A nanobody against a bacterial DUF2203 protein

The target was a bacterial DUF2203 domain-containing protein, possibly just one domain of it. Its site combined an arginine-rich N-terminal tail, a helical face bearing histidines and hydrophobic side chains, and an adjoining strand.

Target sequence: MRRRRRKPFQRYFTVAEANALIPELQKQILRLQAMLERLREEYGEKAQQVFQLEQRNGHPPEWEPSSVAEAIHKAVDELHTMGVILRDVEYGIVDFPHLRDGREVFLCWKLGEERVRYWHELNTGFNARKPLTEE

Starting nanobody (VHH): EVQLVESGGGTVQPGGSLRLSCEVSGTDYDIYGMGWDRQAPGKQRELVATIYDWGLIYYADSVKGRFAISRDKDKNTVYLEMNNLKPEDTAVYYCDVTLITGNPAEKERSWGQGTQVTVSS

The two are predicted to dock like this:
């Protein structure tokens, strides 16, 4: 059985490049959190049912939860277009593809942290973060 | 090649419960989302529920309040708790996964082979 070959990431960030994105990431994540909170307040838990845009193929629901859902998916897509990966919207966790000693890893940043100080292996997450200074 | 293994299907009476599970293996790609589709005989496949890695959950109107999706990230496994089952829920249930393959804005979707759920008196 043939394994699916890994495609390289579109972009690999240095620590300096990742730090340069923090002001924009903070802005976009806070905006995304505000959109989700507004959605929760207006539509309750039922509104979660309208967020699967990939399956809808251009036919939004009759009442406007689809326009908020589209804005939310667009905001996540905008983050991903920068080449970063949103891991957790509630805590604002973002990973940046990075090369460390020739290996692919993630630099990891959380909303509220002044700068990128941590990294972790591709198959791990936030709780497995290691300080950049230890390697 | 990515592999999806569904389990937990079966036959129950109306009002009964089942728990489906699906494990994703055979890939190094990051998971963007996991979910469940279903297809009843003579009907189109429909989305049932999706859980996005970054924190959003979606349910189809037909299952709201009765089904619950959850994920174990350590095991790359998604679950569907199905409660108060109705004859209309009879279908083959397919696990799906959406992967980030390289460019985080580019995603690829895969489905499992399905597990039968039958609700009959």
């Amino acid at each position: 059985m043939r394994r699916r070959r890994r495609k390289p990431f579109q972009r690999y960030f240095t620590v300096a490049e990742a730090n340069a994105l923090i002001p924009e990431l903070q802005k976009q994540i806070l905006r995304l959190q505000a959109m989700l909170e507004r959605l929760r307040e207006e539509y309750g838990e039922k509104a979660q049912q309208v967020f699967q845009l990939e399956q809808r193929n251009g036919h939004p629901p009759e009442w406007e939860p689809s326009s908020v859902a589209e804005a939310i998916h667009k905001a996540v897509d905008e983050l991903h277009t920068m080449g970063v990966i949103l891991r957790d919207v509630e805590y604002g966790i973002v990973d940046f593809p990075h090369l460390r000693d020739g290996r692919e890893v993630f630099l990891c940043w959380k909303l509220g942290e002044e700068r990128v100080r941590y990294w972790h292996e591709l198959n791990t997450g936030f709780n497995a973060r290691k300080p950049l200074t230890e390697e | 090649e990515v592999q999806l293994v569904e389990s937990g299907g079966g036959t129950v009476q109306p009002g009964g419960s089942l728990r489906l599970s699906c494990e994703v293996s055979g890939t190094d790609y990051d998971i963007y989302g996991m979910g469940w589709d279903r297809q009843a005989p003579g009907k189109q496949r429909e989305l049932v529920a999706t859980i996005y890695d970054w924190g959003l959950i979606y349910y189809a109107d037909s299952v709201k309040g009765r089904f619950a999706i959850s994920r174990d990230k350590d095991k790359n496994t998604v679950y569907l708790e199905m409660n108060n089952l109705k004859p209309e829920d009879t279908a083959v249930y397919y696990c799906d996964v959406t992967l980030i393959t390289g460019n985080p804005a580019e995603k690829e979707r895969s489905w499992g082979q399905g597990t039968q759920v039958t609700v009959s008196s």

All structures and binding outcomes here were computed, and none was measured. Residues are numbered sequentially along each chain, not by an antibody scheme.

In the starting model, the binder's CDR1 lay along the tail, with Asp28 paired to the target's Arg3. In CDR2, Trp54 rested against the target's Val76, Leu86 and Val89, while Pro104 in CDR3 sat by the target's His80 and Ile85. Each variant carried two binder mutations and was compared with the best design so far.

Here was the call for Tyr29 to Asp in CDR1 with Tyr59 to Phe in CDR2: predicted binding went up. Tyr29 had leaned on the target's Arg6 and hydrogen-bonded to the Lys7 backbone, whereas Asp29 only grazed Arg6. Phe59, lacking the hydroxyl, settled more closely against the target's Gln49. The pose moved, binder Thr27 gained a backbone hydrogen bond to target Arg3, and binder Asp30 lost touch with target Phe106. An acid may suit so positive a tail, but neither mutation could be credited alone. Both were carried forward.

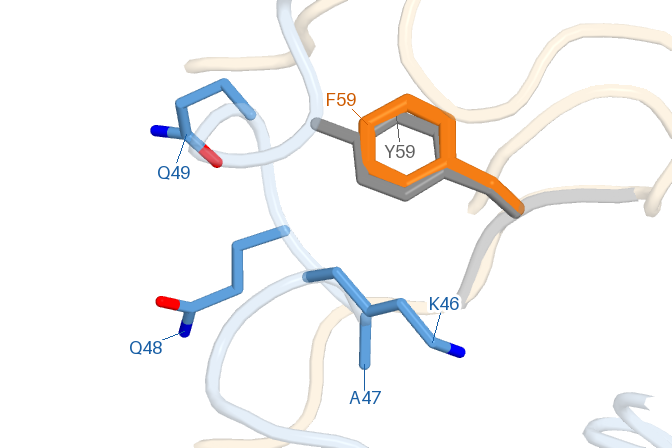
Tyr59 to Phe near target Gln48 and Gln49, with the old binder laid onto the new pose, the old side chain gray, the new one orange and target residues blue. In every panel, a dashed line is a polar contact in that particular model; some don't hold up in repeat predictions, and the text doesn't count them.

Tyr32 to Asn in CDR1 with Ile57 to Met in CDR2 was expected to weaken binding greatly. The variant could not be placed reliably on the target. Tyr32 had rested against the target's His80, while Ile57 had only brushed Gln48 and Gln49. Loss of the aromatic ring seemed the likelier cause, since a small amide covers much less of a histidine. The pair was dropped.

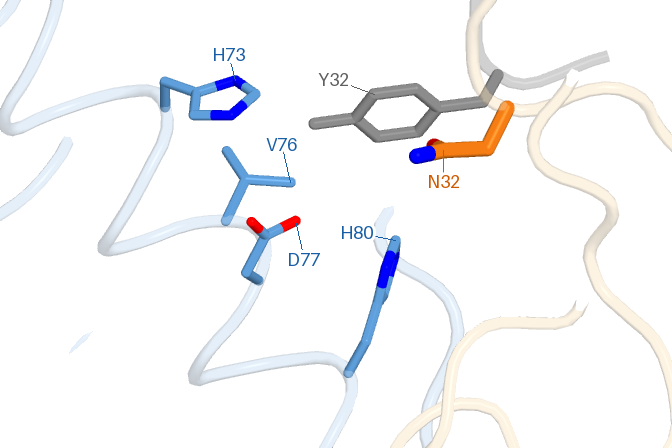
Tyr32 to Asn beside target Val76, Asp77 and His80.

Next came Tyr58 to Lys in CDR2 with Asn103 to Pro in CDR3, and the predicted call was much reduced binding. No dependable complex emerged. Tyr58 had scarcely reached the target's Ala69, but Asn103 had hydrogen-bonded to Gln10. Proline has no side-chain amide and restricts the backbone, so it may have disturbed both that bond and the loop. Neither mutation was kept.

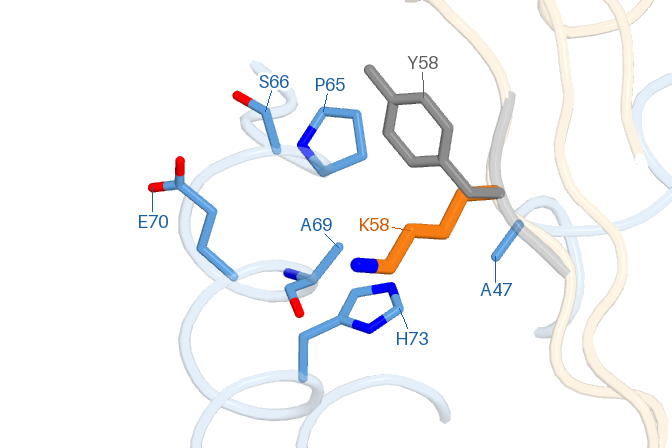
Tyr58 to Lys near target Ala69 and His73, with the variant laid onto the earlier pose.

For Thr101 to Gln with Pro104 to Val, both in CDR3, the call was that modelled binding fell steeply. The binder's position became uncertain. Thr101 had lightly touched the target's Arg6 and Lys7. Pro104 had nestled against His80, Gly83, Val84 and Ile85, with a backbone hydrogen bond to His80. Valine is also hydrophobic, but may not hold the turn as a proline ring does. The variant was set aside.

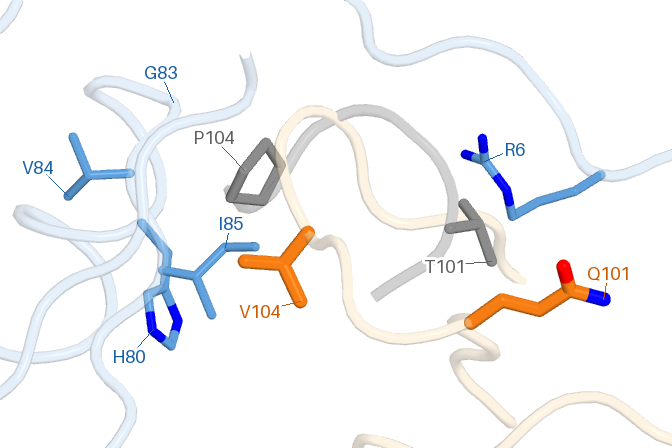
Pro104 to Val and Thr101 to Gln, with target Arg6, His80 and Ile85.

Asp30 to Asn with Tyr32 to Trp, both in CDR1, was expected to weaken binding sharply. Again there was no trustworthy pose. Asp30 had formed salt bridges with the target's Arg6 and Arg87, which neutral asparagine cannot make, and tryptophan may have been too bulky for Tyr32's place against His80. Either could have been responsible, and both were discarded.

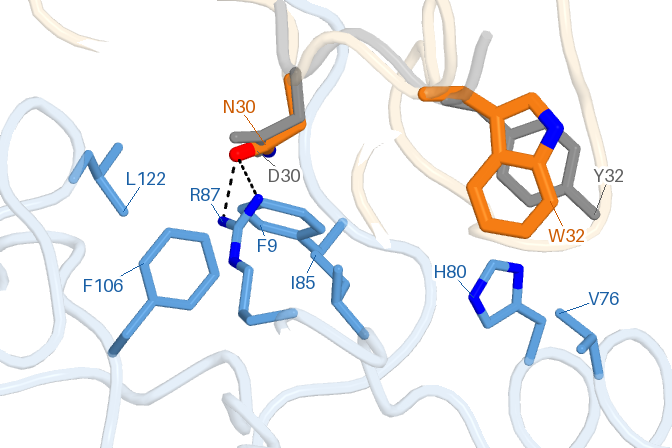
Tyr32 to Trp and Asp30 to Asn, with target Val76, His80 and Arg87.

Pro104 to Leu with Lys107 to Ile in CDR3 drew a prediction of greatly reduced binding. The model found no convincing placement. Besides altering Pro104's fit by the target's His80, this pair removed Lys107's salt bridge to Asp77 and its hydrogen bond to His80. An isoleucine side chain can supply neither. The best design so far stood.

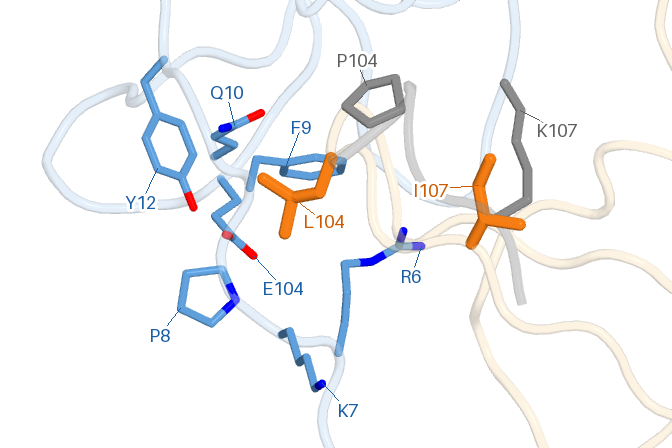
Pro104 to Leu and Lys107 to Ile laid onto the earlier pose, with target Arg6, Lys7, Phe9 and Gln10.

The call for Asp29 back to Tyr with Tyr58 to Lys was that predicted binding went down. Tyr29 regained its contact with the target's Arg6 and its bond to the Lys7 backbone, and Lys58 reached Gln55. But the pose shifted, and binder Glu1, Thr27 and Gly102 lost backbone hydrogen bonds to target Arg2, Arg3 and Gln10, respectively. Those losses plausibly outweighed the local gains, and the pair was rejected. Since Lys58 allowed a pose here, Pro103 looked the more disruptive part of the earlier Lys58 variant.

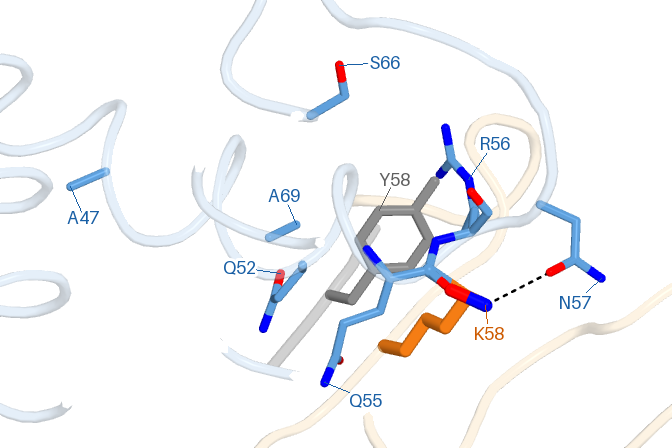
Tyr58 to Lys near target Gln52, Gln55 and Ala69.

Asn103 to Gly with Lys107 to Tyr was expected to leave binding far weaker. The complex could not be modelled with confidence. Glycine removed the side chain that had bonded to the target's Gln10 and may have loosened CDR3, while tyrosine removed the charge facing Asp77. The two effects could not be separated, and neither mutation was retained.

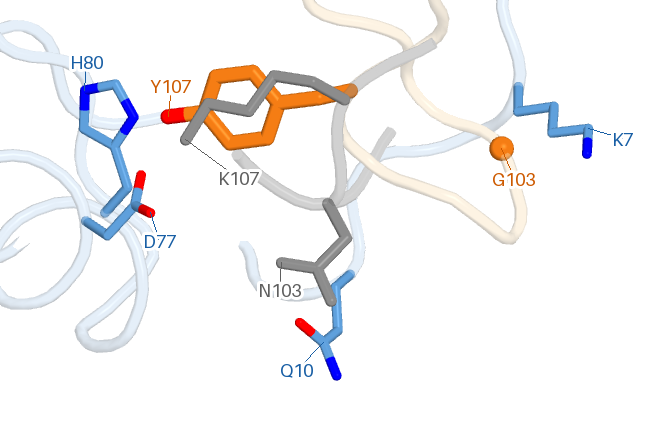
Lys107 to Tyr and Asn103 to Gly laid onto the earlier pose, with target Gln10, Asp77 and His80.

With Tyr52 to Phe and Tyr58 to Ile in CDR2, the predicted call was reduced binding. Phe52 lay against the target's His73 as the tyrosine had, and position 58 traded a faint contact with Ala69 for one with Gln52 as the pose moved. These contacts did not explain the decline. Both tyrosines stayed.

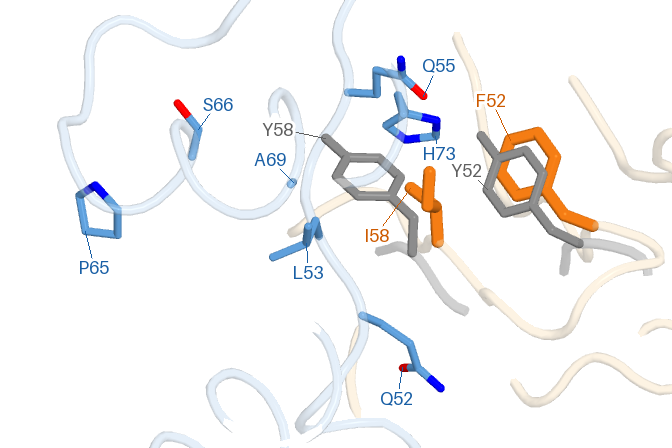
Tyr58 to Ile and Tyr52 to Phe, with target Gln52, Ala69 and His73.

Here was the call for Asp53 to Thr in CDR2 with Thr101 to Pro in CDR3: modelled binding rose. Asp53 had begun with a salt bridge to the target's Arg87 but by now only skimmed it, as did Thr53. Where Thr101 had been marginal, Pro101 pressed against the target's Lys7 and formed a hydrogen bond with it, backbone to backbone. The pose adjusted, and binder Gly102 lost its bond to target Gln10. Proline may have held the loop with its carbonyl facing the tail, though it was not tested alone. Both mutations were carried forward.

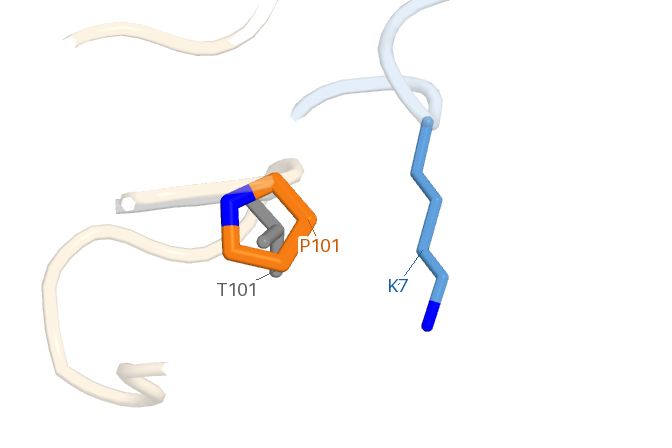
Thr101 to Pro beside target Lys7.

Asp28 to Ser in CDR1 with Asn103 to Tyr in CDR3 was expected to weaken binding severely. No reliable pose was found. Asp28 had made a salt bridge with the target's Arg3 and backbone hydrogen bonds with Arg4 and Arg6. Serine gave up that charge, and tyrosine put a large ring where Asn103 had met Gln10. The variant was dropped.

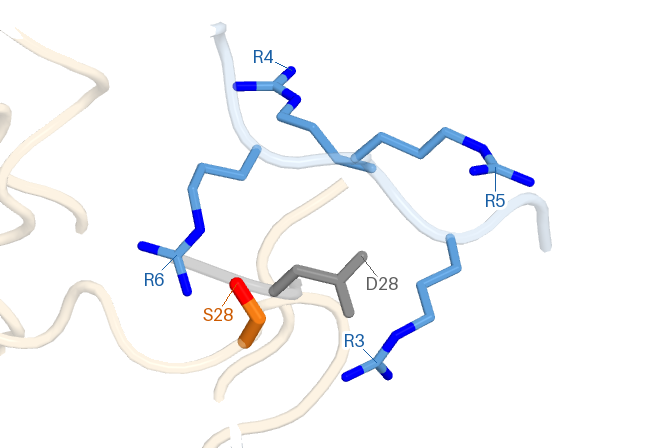
Asp28 to Ser laid onto the earlier pose, with target Arg3 through Arg6.

Thr27 to Asn with Asp28 to Met in CDR1 came back with a prediction of much reduced binding. The placement was again doubtful. Thr27's bond to the target's Arg3 involved backbone and might have survived substitution, but methionine could not replace Asp28's salt bridge. Both variants that neutralized position 28 had now lost the pose, suggesting that its charge helped anchor the tail. This pair was not kept.

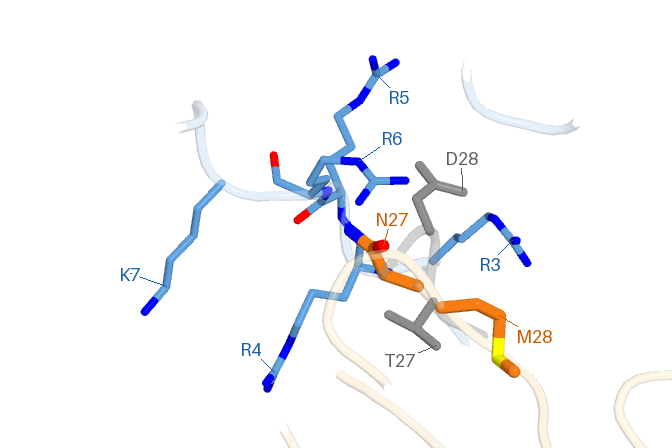
Asp28 to Met and Thr27 to Asn laid onto the earlier pose, with target Arg3 through Lys7.

For Trp54 to Phe with Tyr58 to Glu in CDR2, the call was that predicted binding increased. Phe54 kept tryptophan's contacts with the target's Ile72, Val76, Leu86 and Val89, including the backbone bond to Val89. Tyr58, by then lying against target Phe51 and Leu53, gave way to a glutamate that hydrogen-bonded to His73. In the shifted pose, binder Leu56 met target Ile72 and binder Asp28 met target Arg5. The smaller ring may have let CDR2 settle while Glu58 added a polar anchor. Both were carried forward.

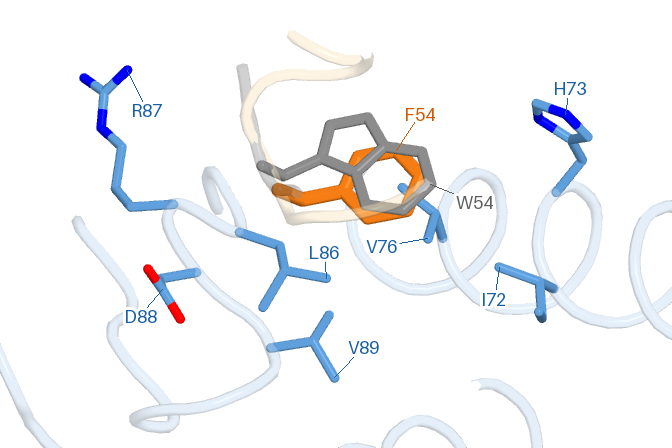
Trp54 to Phe among target Ile72, Val76, Leu86 and Val89.

Phe54 back to Trp with Pro104 to Val was expected to weaken binding. Trp54 kept the backbone bond to the target's Val89 but no longer packed against that residue. Val104 retained only contact with His80, losing the hydrogen bond and the fit against Gly83, Val84 and Ile85. The pose shifted, bringing binder Asp30, Ile100 and Pro101 to target Arg5 but costing the binder's first residues their hold on the tail. Valine therefore allowed a pose but seemed a poorer fit than proline. Neither mutation was adopted.

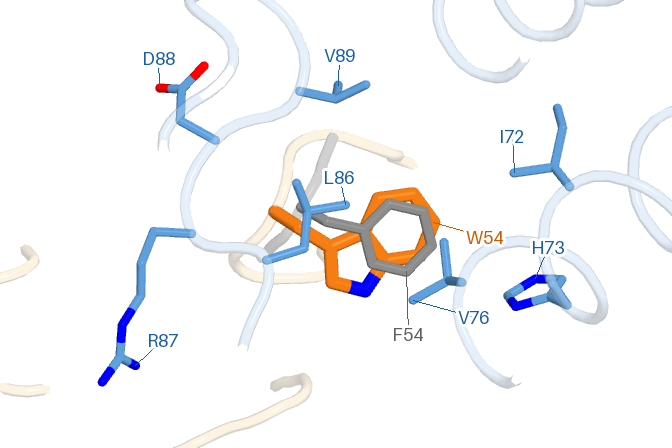
Phe54 to Trp among target Ile72, Val76, Leu86 and Val89.

Asp28 to Thr with Tyr32 to Arg in CDR1 received a predicted call of greatly reduced binding. The binder could not be positioned with confidence. Threonine forfeited Asp28's salt bridges to the target's Arg3 and Arg5, and arginine put a flexible, charged chain where Tyr32 had covered Val76 and His80. Both changes plausibly hurt, and the variant was discarded.

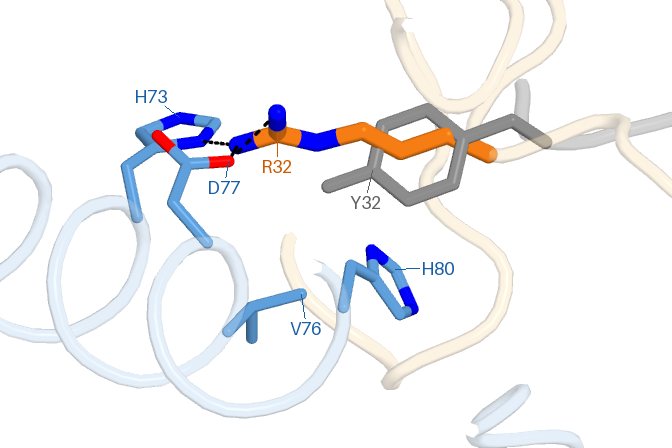
Tyr32 to Arg beside target Val76, Asp77 and His80.

The best design overall was the one that introduced Phe54 and Glu58, and it also carried Asp29, Thr53, Phe59 and Pro101. Its predicted binding was far better than the start's, with a confidently modelled interface.

Final sequence: EVQLVESGGGTVQPGGSLRLSCEVSGTDDDIYGMGWDRQAPGKQRELVATIYTFGLIEFADSVKGRFAISRDKDKNTVYLEMNNLKPEDTAVYYCDVTLIPGNPAEKERSWGQGTQVTVSS

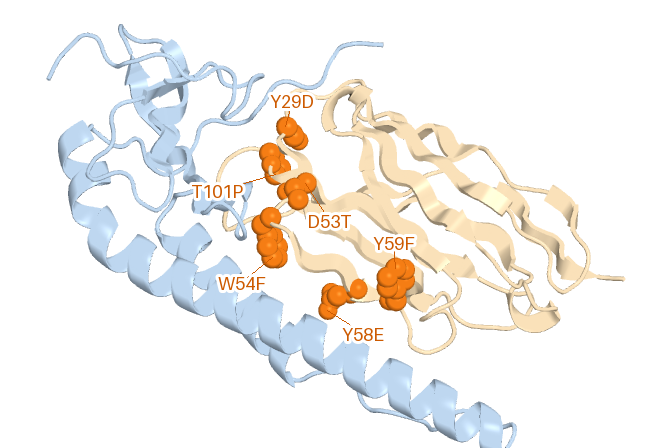
The final complex, with the target pale blue, the binder pale orange and side chains differing from the start as orange spheres.

The predictions favored an acidic CDR1 against the target's basic tail. In the final model, binder Asp28 paired with Arg3 and Arg5, Asp29 and CDR3's Glu108 with Arg4, and Asp30 with Arg6 and the strand's Arg87. Backbone hydrogen bonds along the tail, including binder Pro101's to Lys7, reinforced these pairs, and a small amide at binder position 103 met Gln10.

On the helix and strand, they favored binder Phe54 in the hydrophobic patch of Ile72, Val76, Leu86 and Val89, with binder Tyr52 and Glu58 at His73. Around the target's His80 they favored tyrosine at binder position 32, proline at 104, and a lysine at 107 that also reached Asp77. The changes to avoid were neutralizing Asp28 or Asp30 and replacing Tyr32, Asn103, Pro104 or Lys107. Every variant that made one was predicted to bind less well, although mutations always came in pairs, so each single-position preference remained an inference.